# Shaping a minibinder against TATA-box binding protein

The target is TATA-box binding protein from Virgibacillus.

Target sequence: MFKKVALISILLFFITTETIAKQGYEDELTDIANTVLENNLTITSWQTTIKQKIDRKKIDDLILDLNNRYLVTRKETEKSLNYSFESTHKSSEINEQYNVVIPKDNMYSLEFIAVIKGTNWSHETQEKYVRKLKKISDRYFNQTSKKFACLTTSNDGIIKGDYFLKDLTKKLHIQHVHTQYDNMVNSVHKKILYGYTPLWSEKIVVKNTPMNVQVAVKQHEDGTQTYMIGTPILINEY

Starting binder sequence: MSEKFIQFLDAVYEFQEEHKGLPDYLTKEENIIKYLNTPKQFLRVNVSFLSRILGFTPEEKQEVLEEAIEYVKENE

Folding the sequences together gives this model.
Amino acid sequence: MFKKVALISILLFFITTETIAKQGYEDELTDIANTVLENNLTITSWQTTIKQKIDRKKIDDLILDLNNRYLVTRKETEKSLNYSFESTHKSSEINEQYNVVIPKDNMYSLEFIAVIKGTNWSHETQEKYVRKLKKISDRYFNQTSKKFACLTTSNDGIIKGDYFLKDLTKKLHIQHVHTQYDNMVNSVHKKILYGYTPLWSEKIVVKNTPMNVQVAVKQHEDGTQTYMIGTPILINEY
Amino acid sequence: MSEKFIQFLDAVYEFQEEHKGLPDYLTKEENIIKYLNTPKQFLRVNVSFLSRILGFTPEEKQEVLEEAIEYVKENE
């Protein structure tokens, strides 16, 4: 009796430990947002983009599923048909947009893009975002997908930017840090940081240097600063 | 186009090819234009980042940025 109870307790502990560790490590945007909020910065926008090539055989099922849930806009280019699907609901803190790109030449695969975005971040937003990201990933994407995240913050001009970037580097374990001051005429960005965190699986490699975090610091005329933080790079294609 | 700007455009393409899953139905030039038609705030970040990797001087970075802004306008 005691051996069986002890064995069951050991197994439950092992299972629980695995689950907690995985939950605490899963999501790039959540890691960024938590660091921003711990530094008393205001989140003004955030976006995750997931894109993947998909087989043409899936087009009818994909478009049918999306048409049942979203408004469709169609655009034709010289080389493709582009379908955009957007929510009309404004009750959610989280907005979804999908794009299906259908090359006119049928030798090419479709491109499918999902965009999840919002303009604030709370604990409740985080819970909804994680569930939404999992649903979208499970429903539409596989391991060949590429994911990009970007978050924009603002300050009131009293927060020391050097402290925030140092804390971000420490909390995210950012390695191979490079910081560049923007000396270009009419510079909008004062500082650009990039590096690599082992906490995240997505990365890019440029001239044998891994990278998966990029930060741009924009200085405004009124003395406020905007931080744009992205992984693996800063993008906003959609 | 200056020699440095051509190097920048090549770096943009190589970066996209390696990391973003390029639309294979588009040409190299069409993919570069699609990428550079991001919002202006990201154009400066991309110029700064790739220019640093390419070893450009501050003056070369400025020239490349000016050419990139004009290139994007011409291909809107």

All structures are computed, and every effect on binding is a prediction from a model's assessment of the interface, not a measurement.

## Helix 3 and its flanking helices

Trial 1 swaps Arg44 to Asp in the binder's helix 3, and predicted binding is greatly improved. The arginine lies against target Val188 and His189 and hydrogen bonds to the backbone of target Asn186. The aspartate instead bonds to target Ser187 and His189 and to the backbone of Val188 and His189. A short carboxylate is a good acceptor for backbone NH groups, which probably explains its fit to this loop. This variant becomes the running best.

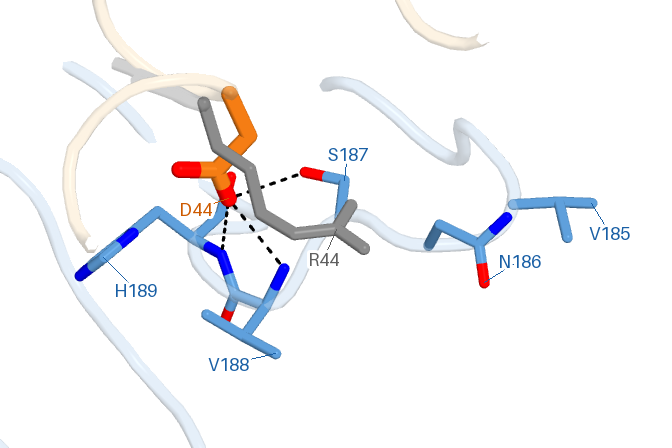
Arg44 to Asp, with the old side chain gray, the new one orange, and target residues Val185 through His189 blue. Throughout, dashed lines are the polar contacts of just the one model drawn; a bond that most other predictions lack is treated as absent in the text.

Trial 2 combines Pro39 to Asn in helix 2 with Leu65 to Phe in helix 4. Predicted binding improves. Asn39 keeps the proline's contact with target Asn236, adds a hydrogen bond to its backbone and reaches target Ile235. Phe65 touches target Met184 and Ser187, as the leucine does, and its broader ring extends to Asn186. Either gain could be responsible, and both swaps are carried forward.

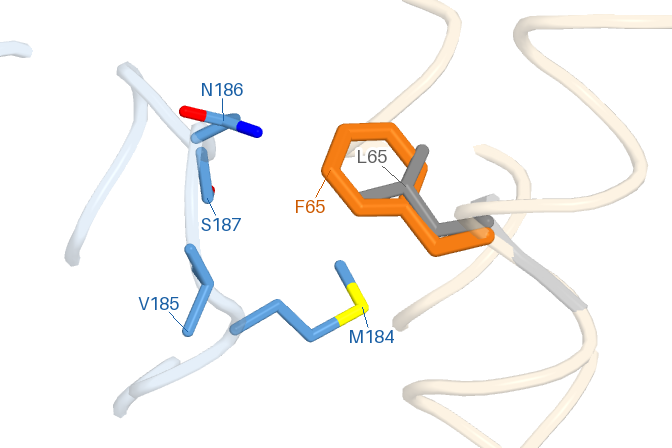
Leu65 to Phe beside target Met184, Val185, Asn186 and Ser187.

Trial 3 tests Phe15 to Tyr in helix 1 and Arg52 to Trp in helix 3, leaving predicted binding about the same. Tyr15 stays against target Ile204 and Ile233 but loses Val206. Trp52 keeps a hydrogen bond to target His178 and gains contact with Val206, while giving up the arginine's bond to Tyr194. Gains and losses may cancel, and neither swap is kept.

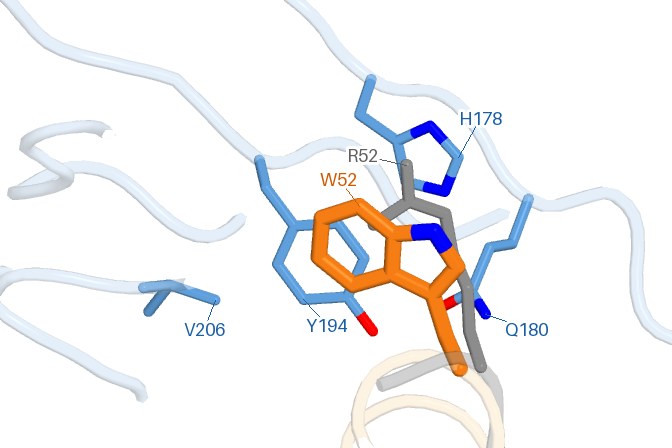
Arg52 to Trp among target His178, Gln180, Tyr194 and Val206.

With Tyr35 to Phe in helix 2 and Phe49 to Leu in helix 3, trial 4 leaves predicted binding essentially unchanged. Phe35 still meets target Ile235, suggesting that the hydroxyl is dispensable. Leu49 retains the contacts with target Tyr194 and Met211, so a smaller hydrophobic group seems adequate. The running best stands.

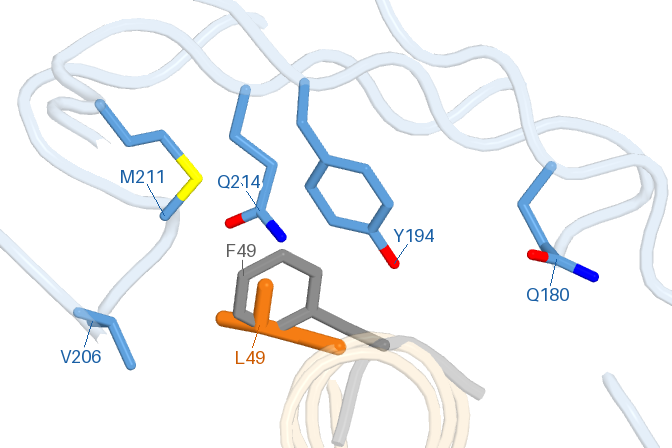
Phe49 to Leu near target Tyr194, Val206 and Met211.

## Around the loop into helix 3 and the end of helix 1

Trial 5 makes the loop swap Gln41 to His together with Asp44 to Arg. Predicted binding is reduced. Gln41 only grazes the target, and histidine finds no steady partner. Arg44 forms a salt bridge with target Asp182 but loses the aspartate's hydrogen bonds to target Ser187, Val188 and His189. That loss is the likelier cause, although this pair cannot separate the swaps. Both are dropped.

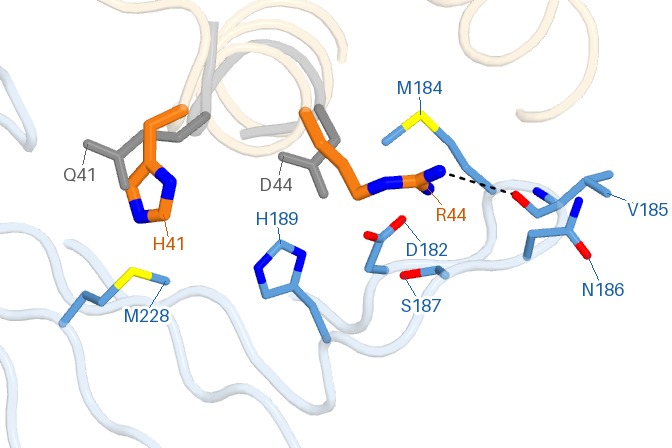
Gln41 to His and Asp44 to Arg, with target Asp182, Ser187, His189 and Met228.

In trial 6, Phe42 to Asn in the same binder loop accompanies Asp44 to Arg, and predicted binding falls sharply. Arg44 again lacks the aspartate's hydrogen bonds. In addition, Phe42 rests against the hydrophobic target residues Met228 and Leu234, whereas the small, polar asparagine only brushes the surface. The steeper fall suggests that the ring matters, though its removal is not tested alone. Neither swap is retained.

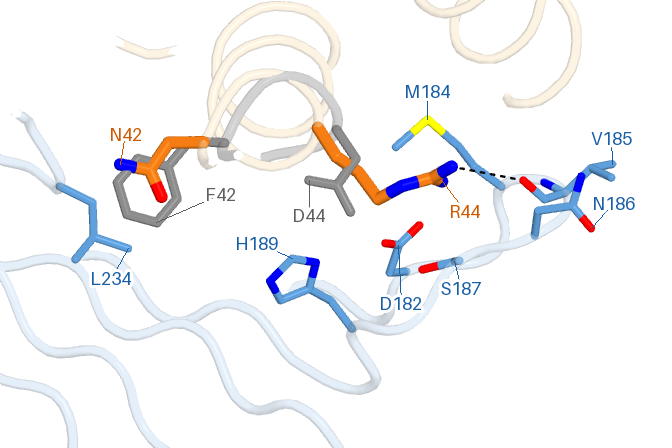
Phe42 to Asn and Asp44 to Arg, with target Met184, Ser187, His189 and Leu234.

Trial 7 pairs Gln41 to Lys with Ser48 to Gln in helix 3. Predicted binding holds about level. Lys41 settles against target Met228. Gln48 loses the serine's side-chain hydrogen bond to target Gln180 but spreads across Gln180, Asp182 and Ile192. The added contact brings no evident benefit, and the running best stays.

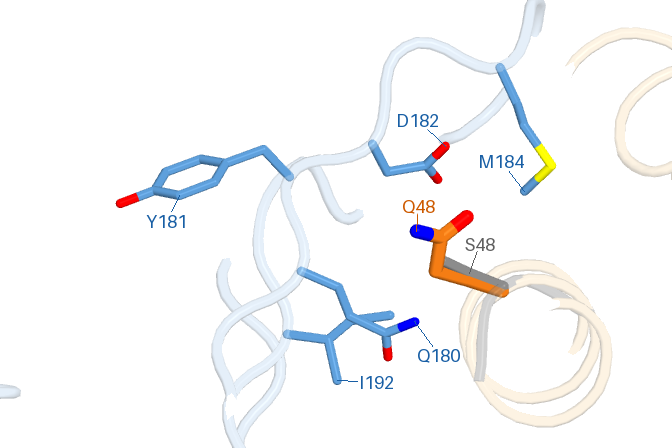
Ser48 to Gln beside target Gln180, Asp182 and Ile192.

Trial 8 introduces His19 to Asp in helix 1 and Gln41 to Glu, with no appreciable change in predicted binding. Asp19 largely withdraws from target Ile204, and binder Lys20 loses its salt bridge to target Glu237. Glu41 gains a hydrogen bond to target Asn236, which may compensate. The pair is set aside.

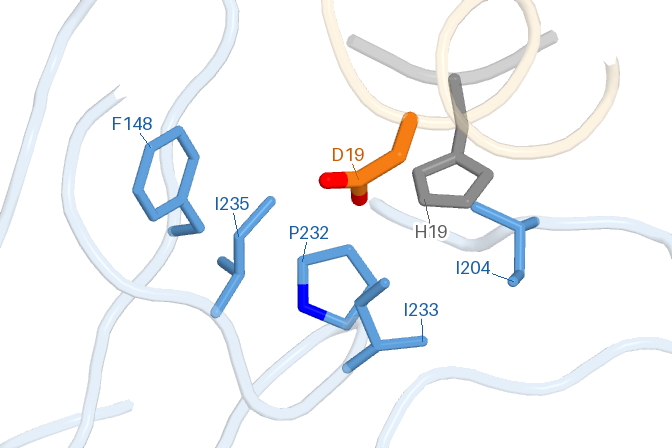
His19 to Asp near target Phe148, Ile204 and Ile233.

Trial 9 changes Leu22 to Asn, in the loop after helix 1, and Asp44 to His. The result is reduced predicted binding. Asn22 loses the leucine's backbone hydrogen bond to target Lys53. His44 still bonds to target His189, but not to Ser187 or the loop backbone, so it appears an incomplete substitute for the carboxylate. Either loss may contribute, and both swaps are discarded.

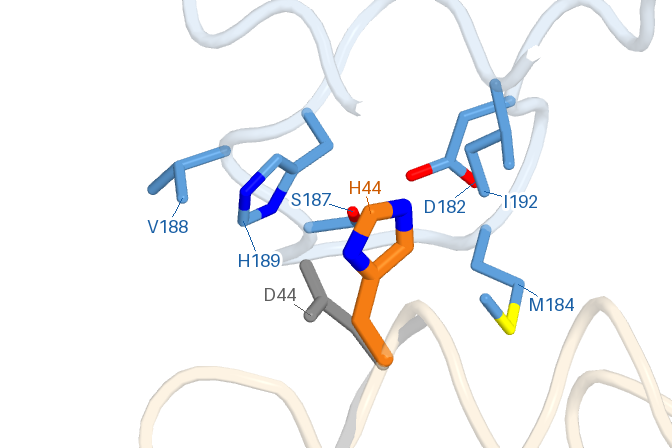
Asp44 to His beside target Ser187, Val188, His189 and Ile192.

Trial 10 makes the swap Asp44 to Arg alone, and predicted binding is reduced. Arginine reaches target Asp182 and Met184 but abandons the hydrogen bonds to target Ser187, Val188 and His189. With the position isolated, the inference is firmer: a salt bridge to Asp182 does not repay the loss of those bonds. Asp44 stays.

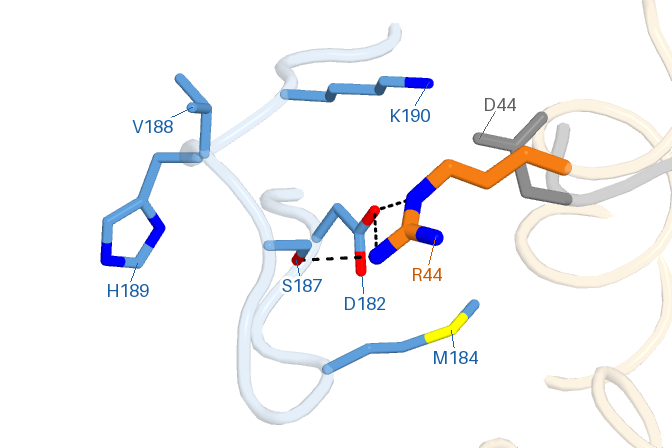
Asp44 to Arg with target Asp182, Met184, Ser187 and His189.

## Helix 1 and the wider binding face

Trial 11 combines His19 to Phe with the loop swap Asp24 to Glu. Predicted binding is effectively unchanged. Phe19 extends beyond target Ile204 to Phe148, Ile233 and Ile235, a hydrophobic patch chemically suited to its ring. Glu24 stays against target Tyr108 but loses the hydrogen bonds to Ser109. The contacts do not make clear why the extra coverage fails to help, and neither swap is kept.

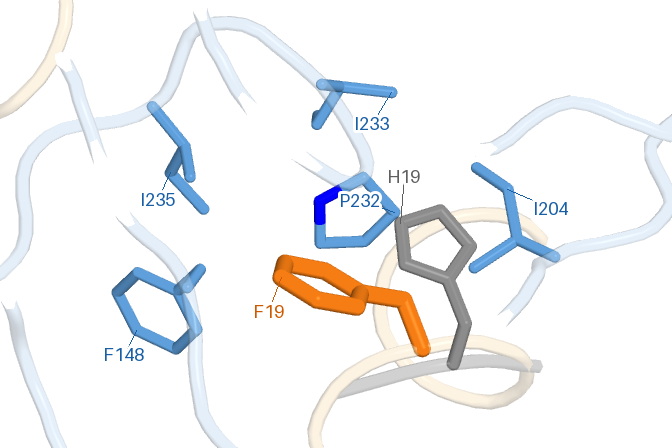
His19 to Phe among target Phe148, Ile204, Ile233 and Ile235.

Phe42 to Tyr, the only swap in trial 12, leaves predicted binding much as it is. Both rings lie against target Met228 and Leu234, so the site seems to tolerate a hydroxyl without rewarding it. Binder Asp24 also loses its bonds to target Ser109, suggesting that they contribute little. The running best keeps Phe42.

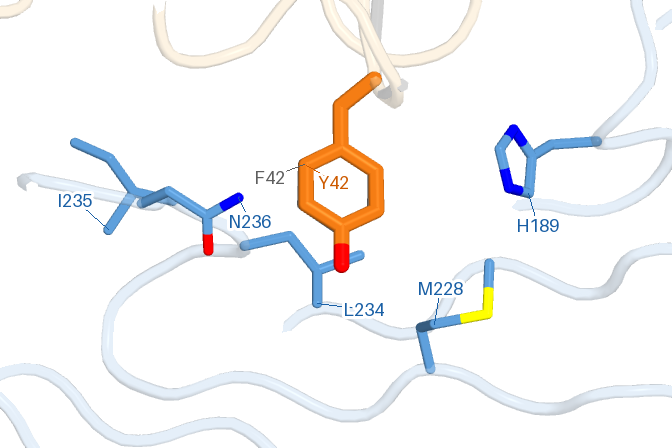
Phe42 to Tyr beside target Met228, Leu234 and Ile235.

Trial 13 tests Lys20 to Glu in helix 1 and Tyr25 to Phe in the following loop. Predicted binding is about the same. Lys20 forms a salt bridge with target Glu237 but sits near the positive target Lys51. Glu20 bonds through its backbone to Lys51 but brings a negative charge near Glu237, so either charge probably meets some repulsion. Phe25 preserves the tyrosine's contacts, including target Val101, Pro103 and Tyr108. Neither swap is adopted.

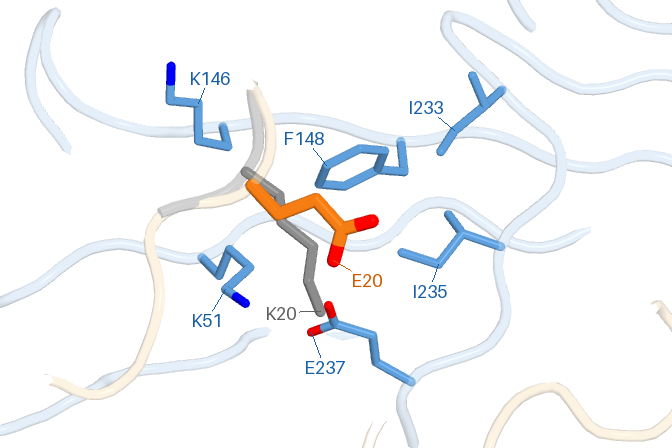
Lys20 to Glu with target Lys51, Phe148, Ile235 and Glu237.

In trial 14, His19 to Asn comes with Thr38 to Glu in helix 2, and predicted binding stays roughly level. Asn19 trades contact with target Ile204 for Phe148. Glu38 loses the threonine's contact with target Asn236 and lies near the like charge of Glu237, yet the pair shows no clear penalty. The running best is retained.

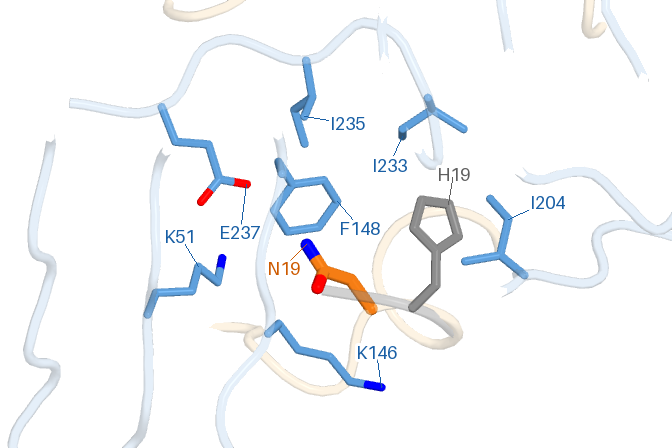
His19 to Asn near target Phe148, Ile204 and Ile233.

Trial 15 swaps Asp24 to His and, in helix 2, Glu30 to Trp. Predicted binding declines. His24 only skims target Tyr108 and loses the bonds to Ser109. Trp30 gives up the glutamate's salt bridge with target Lys79 and makes no lasting contact. Because the Ser109 bonds disappear harmlessly elsewhere, the lost salt bridge or looser Tyr108 contact is the more plausible cause. Both swaps are dropped.

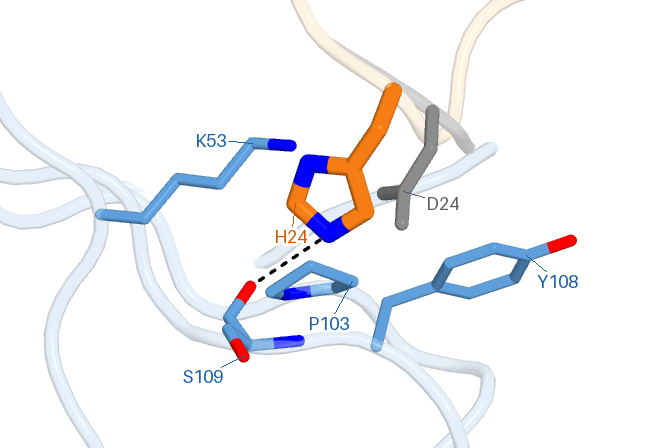
Asp24 to His beside target Lys53, Tyr108 and Ser109.

Trial 16 joins Arg52 to Thr with Lys61 to His in helix 4, and predicted binding is essentially unchanged. The shorter Thr52 hydrogen bonds to target Gln180 in place of His178 and Tyr194. His61 remains against target Met184 but loses the salt bridge to Asp182. Neither long, positive side chain appears essential, though both remain in the running best.

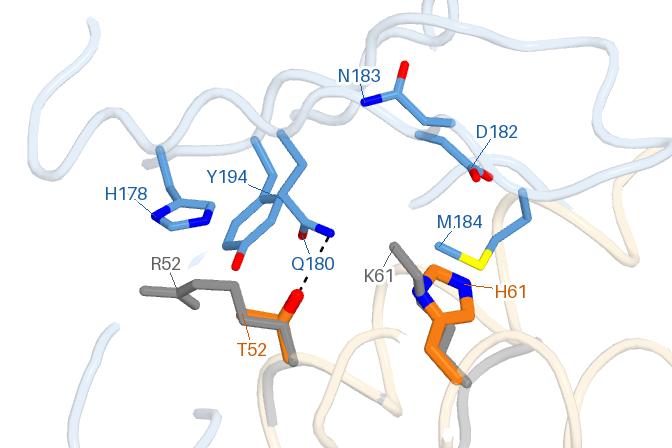
Arg52 to Thr and Lys61 to His, with target His178, Gln180, Asp182 and Met184.

Trial 17 pairs Lys20 to Ile with the loop swap Pro23 to Glu. Predicted binding is improved. Ile20 gives up the salt bridge to target Glu237 but removes the like charge near target Lys51, to which its backbone now bonds. It also adds target Ile233 to its contacts with Phe148 and Ile235. A neutral, hydrophobic group plausibly suits this patch between opposite charges. Glu23, like the proline, makes only glancing contact, but a contribution cannot be excluded. Both swaps are kept.

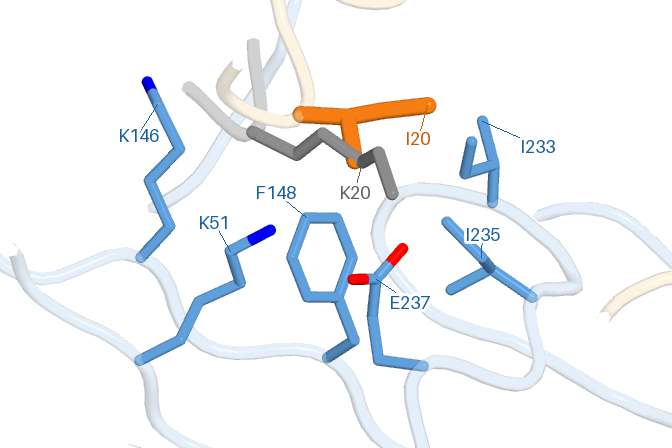
Lys20 to Ile among target Lys51, Phe148, Ile233, Ile235 and Glu237.

## The whole interface

The best design overall comes from trial 17 and carries Ile20, Glu23, Asn39, Asp44 and Phe65. Its interface is modelled with confidence, and its predicted binding is greatly improved over the start.

Final binder sequence: MSEKFIQFLDAVYEFQEEHIGLEDYLTKEENIIKYLNTNKQFLDVNVSFLSRILGFTPEEKQEVFEEAIEYVKENE

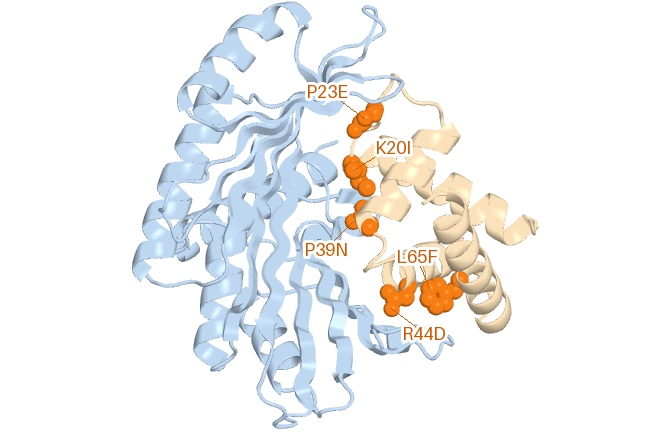
The final complex, with the target pale blue, the binder pale orange and side chains that differ from the start as orange spheres.

The predictions most clearly favor aspartate at binder position 44, where it hydrogen bonds to the target loop from Ser187 to His189. They also appear to favor an aromatic ring at 42 against target Met228 and Leu234. Paired swaps support, less directly, a hydrophobic residue at 20 against target Phe148, Ile233 and Ile235, an amide at 39 that reaches the backbone of target Asn236, and a broad ring at 65 beside target Met184.

Binder positions 19, 41, 48, 52 and 61 seem more permissive, and conservative swaps at 15, 25, 35 and 49 leave predicted binding about level. The predictions argue against arginine at 44 and, from paired swaps, against a small polar residue at 42, histidine at 44 with asparagine at 22, and replacing both acids at 24 and 30 with rings.